# Side-chain replacements in a minibinder against a soybean endonuclease/exonuclease/phosphatase domain

The target is an endonuclease/exonuclease/phosphatase domain-containing protein from Glycine subgenus Soja, possibly just one domain of it. The site consists mainly of β-strands, with neighboring loops and helices.

Target sequence: MKIITYNIRGLGRGLKWALIRKLVKKERADMLCLQETKREVIDKKVCQALWGDSDASWELQPACNSAGGLLCIWNEETFKLENKLIGNGSIYLEGIWLTDGGKVMIVNIYLSCICQRMQDEGIIKEFNEWIADLEFEDVPCVG

Starting binder, 74 residues: MKKITSIKVVIFNNNIVILLGPSSPIEIISAGPEKEIKDEKLAKKIIKKVIKKILGKDIKLSIPELKEIIPILL

Folding the sequences together gives this model.
């Protein structure tokens, strides 16, 4: 299973998107993990521009006041999501790598900016409680 | 029930990506020019706690456990 990770420092106007898409295609990546998207909302068109036109799913931890934001995009043909936890500054994905049939877990974390405007979902609260139980310290967000 | 036999971790500035899986090849490619770790002690603490919670045991890892970050043109 091959994952590309990149701190994009804002999705911006799309110049970086073409370069990321070329890299995803070149590496035949199963998943793309982005940090610092600076977006509260991301739609299918943005994900297609980053990933390509193949079948892909995504999970978003929204930015807060244009700060932070996490995005995971993956190939639906090679990774089957079974469980997810979206936390403040984190995405946890658990599923099956279909090529191998083995279970995999992926955690995408950004420490510098923990958004306080979390969606009120039981899954998000559960992950934050799990991270807090580990004595996780939030990194101050500037902005 | 397959055991976790491979753990890959990438630390890049304030970013952490962890991949746990049963087999090779599993890999993480970091697309960034810098290898700078601004808060290594905090990152190491977080990685160990997250992995311990997922696996239910202590794991001794050197941080960064990762191979050299390959420069990737973006």
């Amino acid at each position: 299973m091959k994952i590309i990770t990149y701190n994009i420092r804002g999705l911006g106007r799309g110049l970086k998107w073409a370069l990321i898409r070329k890299l995803v295609k070149k590496e035949r990546a199963d998943m793309l993990c982005l940090q610092e998207t600076k977006r509260e909302v991301i739609d299918k068109k943005v994900c297609q521009a980053l990933w390509g036109d193949s079948d892909a799913s995504w999970e978003l931890q929204p930015a807060c006041n244009s700060a932070g934001g996490l995005l995971c995009i993956w190939n639906e043909e090679t990774f089957k999501l079974e469980n997810k936890l979206i936390g403040n500054g984190s995405i946890y994905l658990e599923g099956i790598w279909l090529t191998d049939g083995g279970k995999v877990m992926i955690v995408n974390i950004y420490l510098s900016c923990i958004c306080q405007r979390m969606q009120d979902e039981g899954i998000i609260k559960e992950f934050n409680e799990w991270i807090a139980d580990l004595e996780f310290e939030d990194v101050p967000c500037v902005g | 029930m397959k055991k976790i036999t491979s753990i890959k971790v990438v630390i890049f500035n304030n970013n952490i990506v962890i991949l746990l899986g049963p087999s090779s090849p599993i890999e993480i490619i970091s697309a960034g020019p810098e290898k700078e770790i601004k808060d290594e002690k905090l990152a190491k603490k977080i990685i160990k706690k997250v992995i311990k919670k997922i696996l239910g045991k202590d794991i001794k890892l050197s941080i960064p456990e990762l191979k050299e970050i390959i420069p990737i043109l973006l």

Binder strand 2 pairs with the target backbone from Met105 to Ile109, strand 3 pairs with Met1 to Thr5, and helix 1 lies near target Trp130. All structures and outcomes here are computed predictions, plausible but untested by experiment. Each design is compared with the baseline, meaning the best design up to that point.

## N15S

N15S is expected to be a much stronger binder. On strand 2, Asn15 hydrogen-bonds to target Asn7 and presses against both it and Gln35. Serine keeps the hydrogen bond and the Gln35 contact with less bulk. The binder also shifts, bringing its N-terminus against target Gly102 and Lys103, so a smaller polar side chain may let it seat better. N15S becomes the baseline.

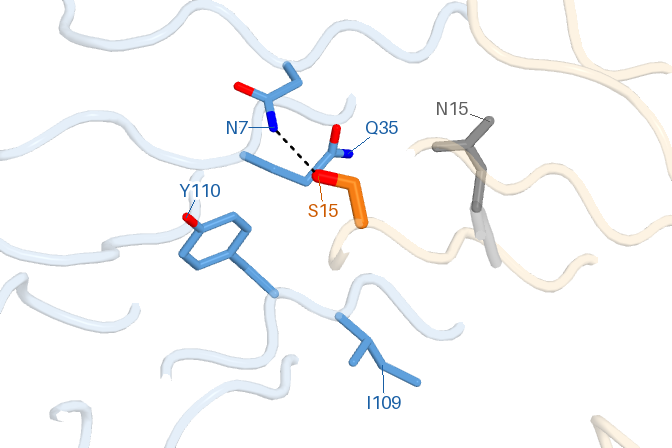
N15S near target Asn7, Gln35, Ile109 and Tyr110, with the old binder overlaid on the new pose; old side chains are gray, new ones orange and target residues blue. Only one of the repeated predictions is pictured each time, with dashes for its possible hydrogen bonds; the text counts only contacts that most of the models share.

## I26F/I28V/I54V

I26F/I28V/I54V ranks worse than the baseline. On strand 3, Phe26 reaches target Met1, Ile3 and Val104, where isoleucine only grazed Met1. However, Val28 loosens the contact with target Thr5, and Val54 in helix 1 loses target Ile109 and Leu111. The pose moves, and the lost packing may outweigh what the ring adds.

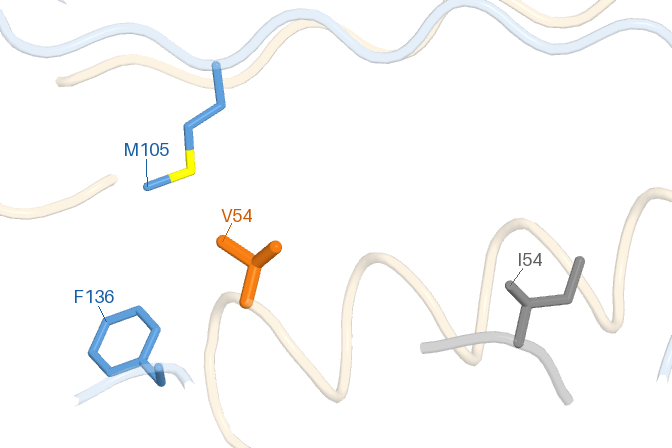
I54V with target Met105 and Phe136, the old binder overlaid on the new pose.

## S24V

S24V is expected to reduce affinity sharply. Loop residue Ser24 has no persistent target contact, whereas valine sits against target Asp100. A greasy group beside a carboxylate is plausibly a poor match, and binder Met1, Ile4 and Val10 each lose a contact too.

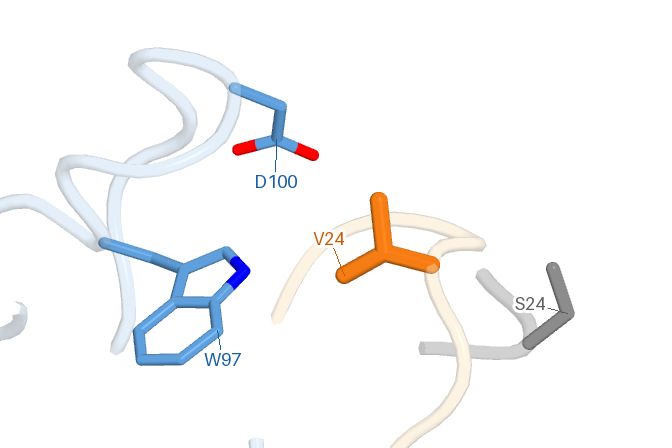
S24V beside target Trp97 and Asp100.

## L19V

L19V is a poorer predicted binder. On strand 2, valine keeps leucine's contact with target Ile3 and adds Ile106, but binder Met1 loses target Ile96 and Gly102. The local contacts do not explain the decline, though the looser N-terminus may contribute.

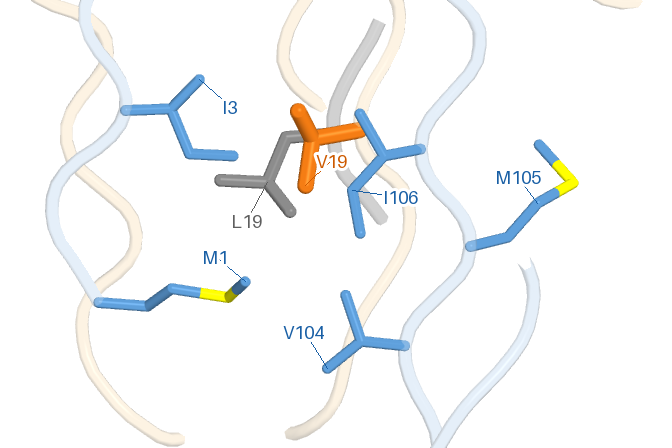
L19V among target Met1, Ile3, Val104, Met105 and Ile106.

## S15H/L20Y/K49T

S15H/L20Y/K49T scores far below the baseline. The model cannot place this binder reliably, so its new contacts are unknown. Previously, Ser15 bonded to target Asn7, Leu20 paired with Met105, and Lys49 lay against Phe127 and Trp130. Rings may crowd the paired strand, but no single replacement can be blamed.

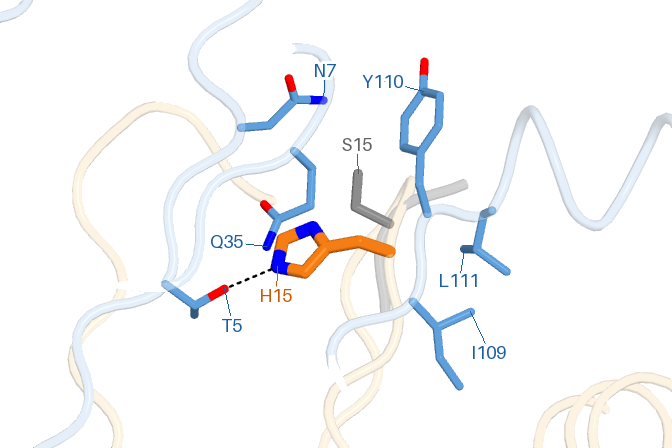
S15H with target Asn7, Gln35 and neighboring residues.

## M1Q/V17Y/L61V

M1Q/V17Y/L61V is expected to be a weaker binder. Where Val17 simply rested against target Thr5, tyrosine hydrogen-bonds to Thr5 and Gln35 and reaches Cys33 and Asn108. Meanwhile, Gln1 gives up methionine's packing against target Ile96 and Gly102, and position 61 stays out of contact. The pose shifts and binder Lys2 loses its salt bridge to target Asp100, so new hydrogen bonds alone are evidently not enough.

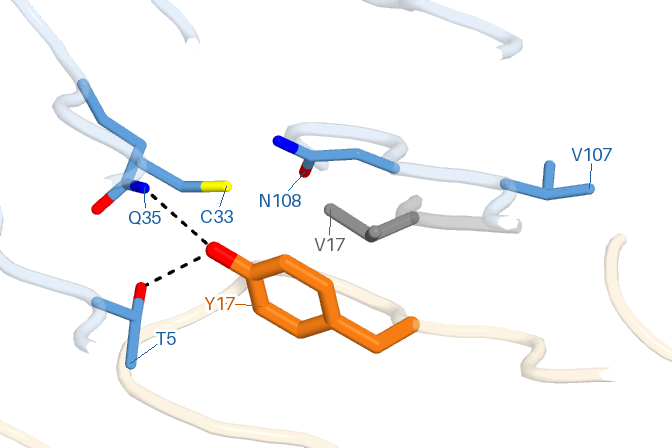
V17Y among target Thr5, Cys33, Gln35, Val107 and Asn108.

## F12L

F12L ranks worse. Phe12 on strand 1 only brushes target Arg9, and leucine makes no lasting contact. So small a change hardly explains the result, although the ring might help support the binder's own fold.

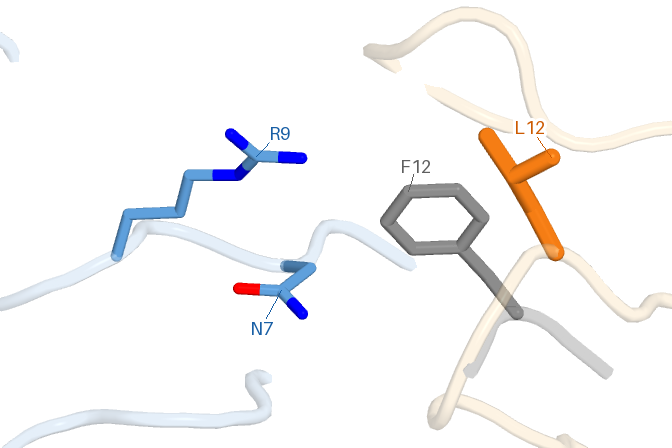
F12L near target Asn7 and Arg9.

## P22A

P22A is expected to reduce affinity. Loop residue Pro22 lightly touches target Trp97 and the turn around Gly102. Alanine, which has the backbone NH that proline lacks, forms a backbone hydrogen bond with target Lys103. Binder Met1 and Lys2 lose contacts around that same turn, which may offset the gain.

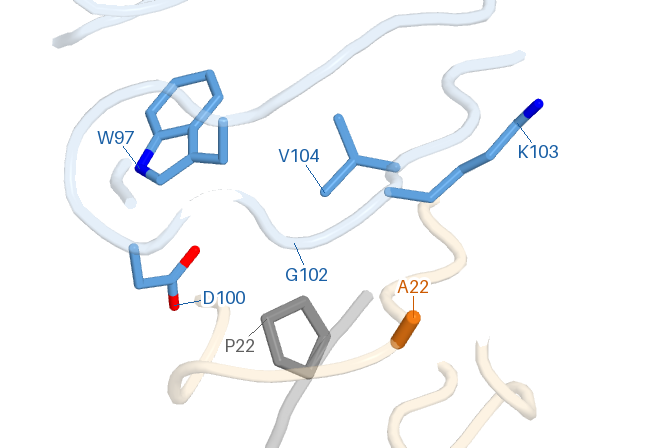
P22A beside target Trp97, Asp100, Gly102, Lys103 and Val104.

## L20M/E34T/K49Y

L20M/E34T/K49Y is a better predicted binder. Met20 preserves leucine's backbone pairing and packing with target Met105, while Thr34 drops glutamate's faint contacts with target Thr5 to Asn7. In helix 1, Lys49 touched target Phe127 and Trp130, and tyrosine now rests against Trp130. An aromatic partner should suit that indole, though this design cannot apportion the credit. All three replacements join the baseline.

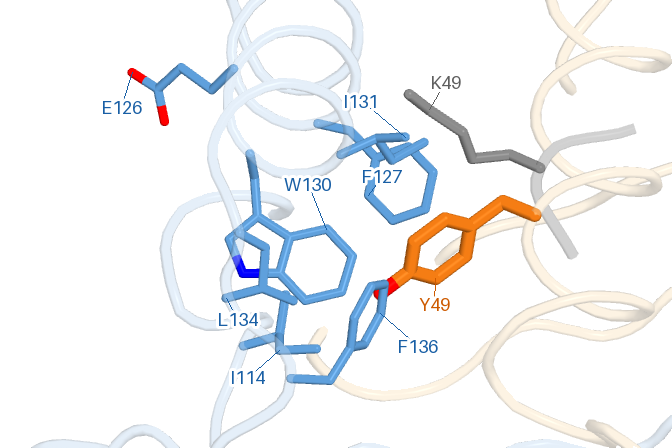
K49Y with target Phe127, Trp130 and surrounding residues.

## P22T/D58N/L66I

P22T/D58N/L66I scores level with the baseline, which is kept. Thr22 trades proline's contact with target Trp97 for hydrogen bonds to the Lys103 backbone. Asn58 moves from target Leu85 to Gly87, and position 66 stays off the interface. The pose shifts and N-terminal contacts are lost, so gains and losses may cancel. Proline is apparently dispensable in this combination.

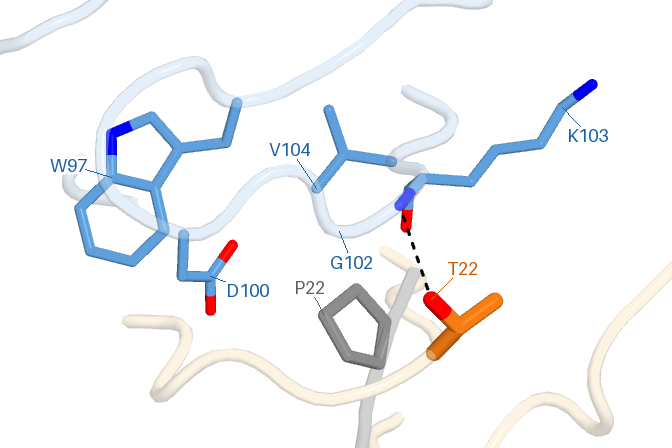
P22T near target Trp97, Lys103 and the residues of the intervening turn.

## N14K/I16L/A31L

N14K/I16L/A31L leaves predicted affinity about the same and is not carried forward. Lys14 and Leu16 keep their backbone bonds to target Leu111 and Ile109, respectively, but Leu16 loses Phe127. Leu31 retains alanine's contacts with target Thr5 and Tyr6 and extends to Ile20 and Leu23. That extra hydrophobic packing may balance the losses.

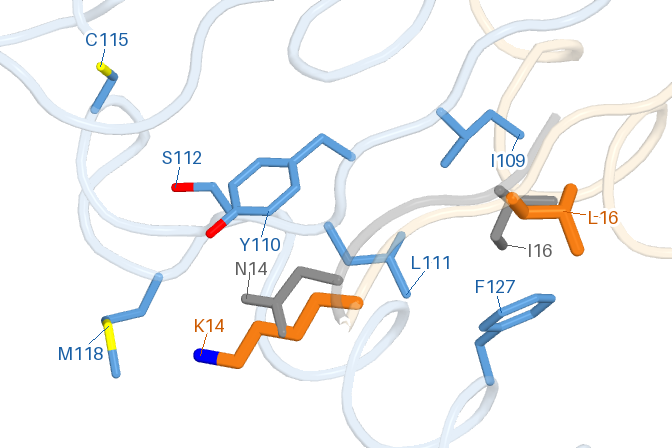
N14K and I16L with target Ile109, Tyr110, Leu111, Phe127 and nearby residues.

## N14K

N14K alone ranks about even with the baseline, so Asn14 stays. In this loop, lysine loses asparagine's side-chain hydrogen bond to the target Leu111 backbone. It keeps the backbone-to-backbone bond and the packing against target Tyr110 and Leu111, which suggests that those matter more.

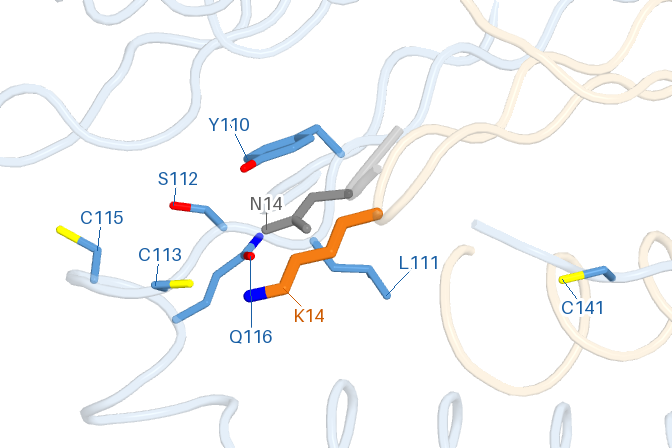
N14K beside target Tyr110, Leu111, Ser112 and their neighbors.

## K35Q/Y49F/K53I

K35Q/Y49F/K53I scores below the baseline. Phe49 keeps target Trp130 and adds Phe127. Where neither lysine had a lasting contact, Ile53 meets target Ile114 and Gln35 grazes target Phe136. Elsewhere, binder Ile54 loses target Ile109 and Leu55 loses Tyr92. Helix 1 may sit less well, but the result cannot be pinned on the missing hydroxyl.

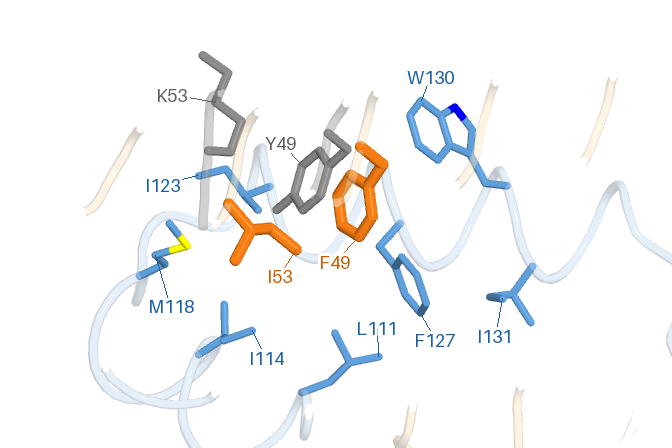
Y49F and K53I with target Ile114, Phe127, Trp130 and surrounding residues.

## Y49K

Y49K is expected to be a much weaker binder. The restored lysine leaves target Trp130 and only skims Asp133 and Glu137. Because Met20 and Thr34 remain, this isolates the value of Tyr49 in the baseline. Its ring against the tryptophan probably anchors the helix better than a flexible, charged chain can.

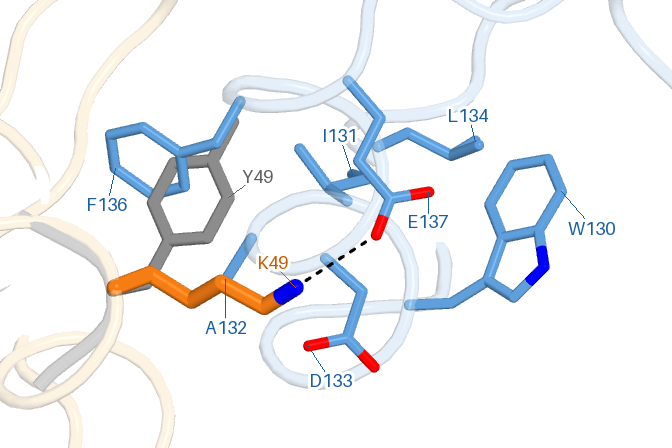
Y49K near target Trp130, Asp133, Glu137 and adjacent residues.

## K2T/I4R/L19N

K2T/I4R/L19N ranks far worse, and no reliable binding mode emerges. In the baseline, Lys2 forms a salt bridge with target Asp100, Ile4 lies against Lys103, and Leu19 against Ile3. Removing the charge pair, placing arginine by a lysine and putting an amide in a hydrophobic patch could each hurt.

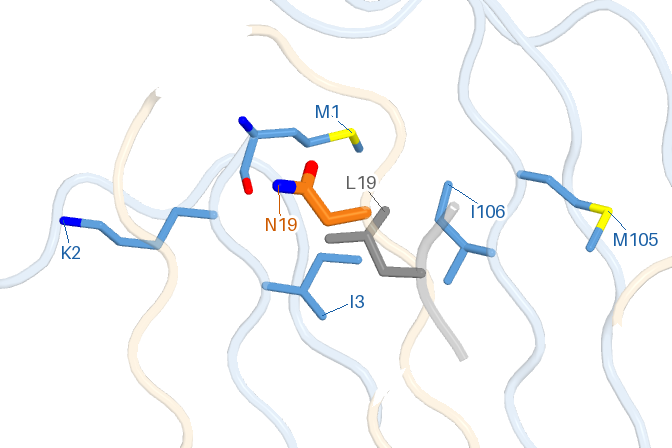
L19N overlaid on the earlier design's pose, with target Met1, Lys2, Ile3, Met105 and Ile106.

## L19Y/I46V/D58N

L19Y/I46V/D58N is a poorer predicted binder. Tyr19 meets target Val104 instead of Ile3. Val46 gains target Phe127 where isoleucine had no regular partner, and Asn58 loosens the contact with target Leu85. Binder Lys2 and Ile4 also lose contacts with target Lys103, perhaps because the larger ring disturbs that end of the interface.

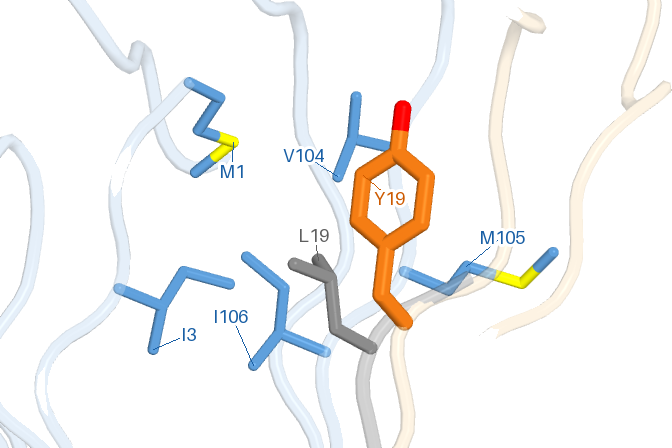
L19Y among target Met1, Ile3, Val104, Met105 and Ile106.

## P22A/A31S/L55I

P22A/A31S/L55I is expected to reduce affinity greatly. Ala22 exchanges target Trp97 for Gly102 and a backbone bond to Lys103. Ser31 still touches target Tyr6 but loses the backbone bond to Thr5, and Ile55 loses leucine's firm packing against target Tyr92 and Val107. The pose shifts as well, and these losses probably add up.

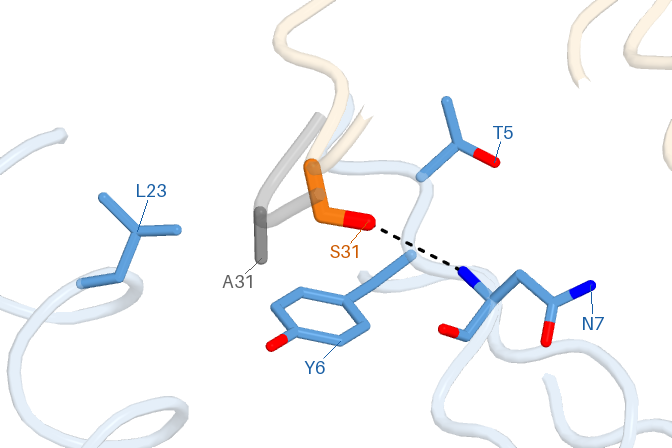
A31S near target Thr5, Tyr6, Asn7 and Leu23.

## What the predictions favor

The best design overall is N15S/L20M/E34T/K49Y, which ranks far better than the start and has a confidently modelled interface.

Final binder: MKKITSIKVVIFNNSIVILMGPSSPIEIISAGPTKEIKDEKLAKKIIKYVIKKILGKDIKLSIPELKEIIPILL

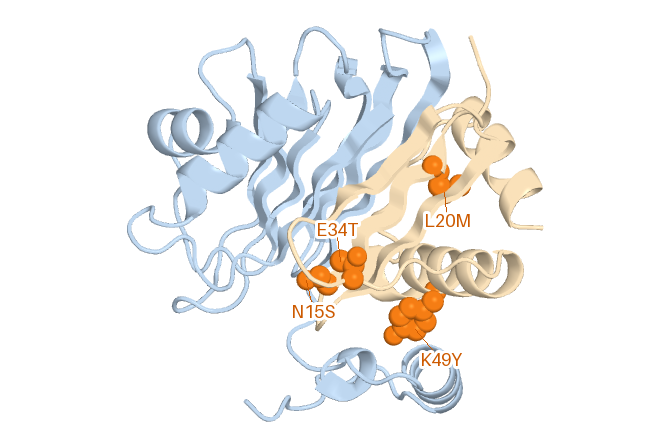
The final complex, with the target pale blue, the binder pale orange and side chains that differ from the start as orange spheres.

The predictions favor a binder that pairs with the target's backbone along two strands. Binder residues 14, 16, 18 and 20 bond to target Leu111, Ile109, Val107 and Met105, while 25, 27, 29 and 31 follow target Met1, Ile3 and Thr5. The clearest side-chain preferences are a small polar serine at 15, facing target Asn7, and tyrosine at 49, against target Trp130. Leucine at 19 and phenylalanine at 12 are also preferred, while position 14 accepts asparagine or lysine.

Evidence from combined replacements is less direct, but it supports keeping hydrophobic Ile54 and Leu55 against target Ile109, Tyr92 and Val107, and binder Met1 and Lys2 at the target turn around Asp100. The replacements to avoid are valine at 19 or 24, leucine at 12, alanine at 22 and lysine at 49. Be wary, too, of any new contact that comes at the cost of strand pairing or the N-terminal grip.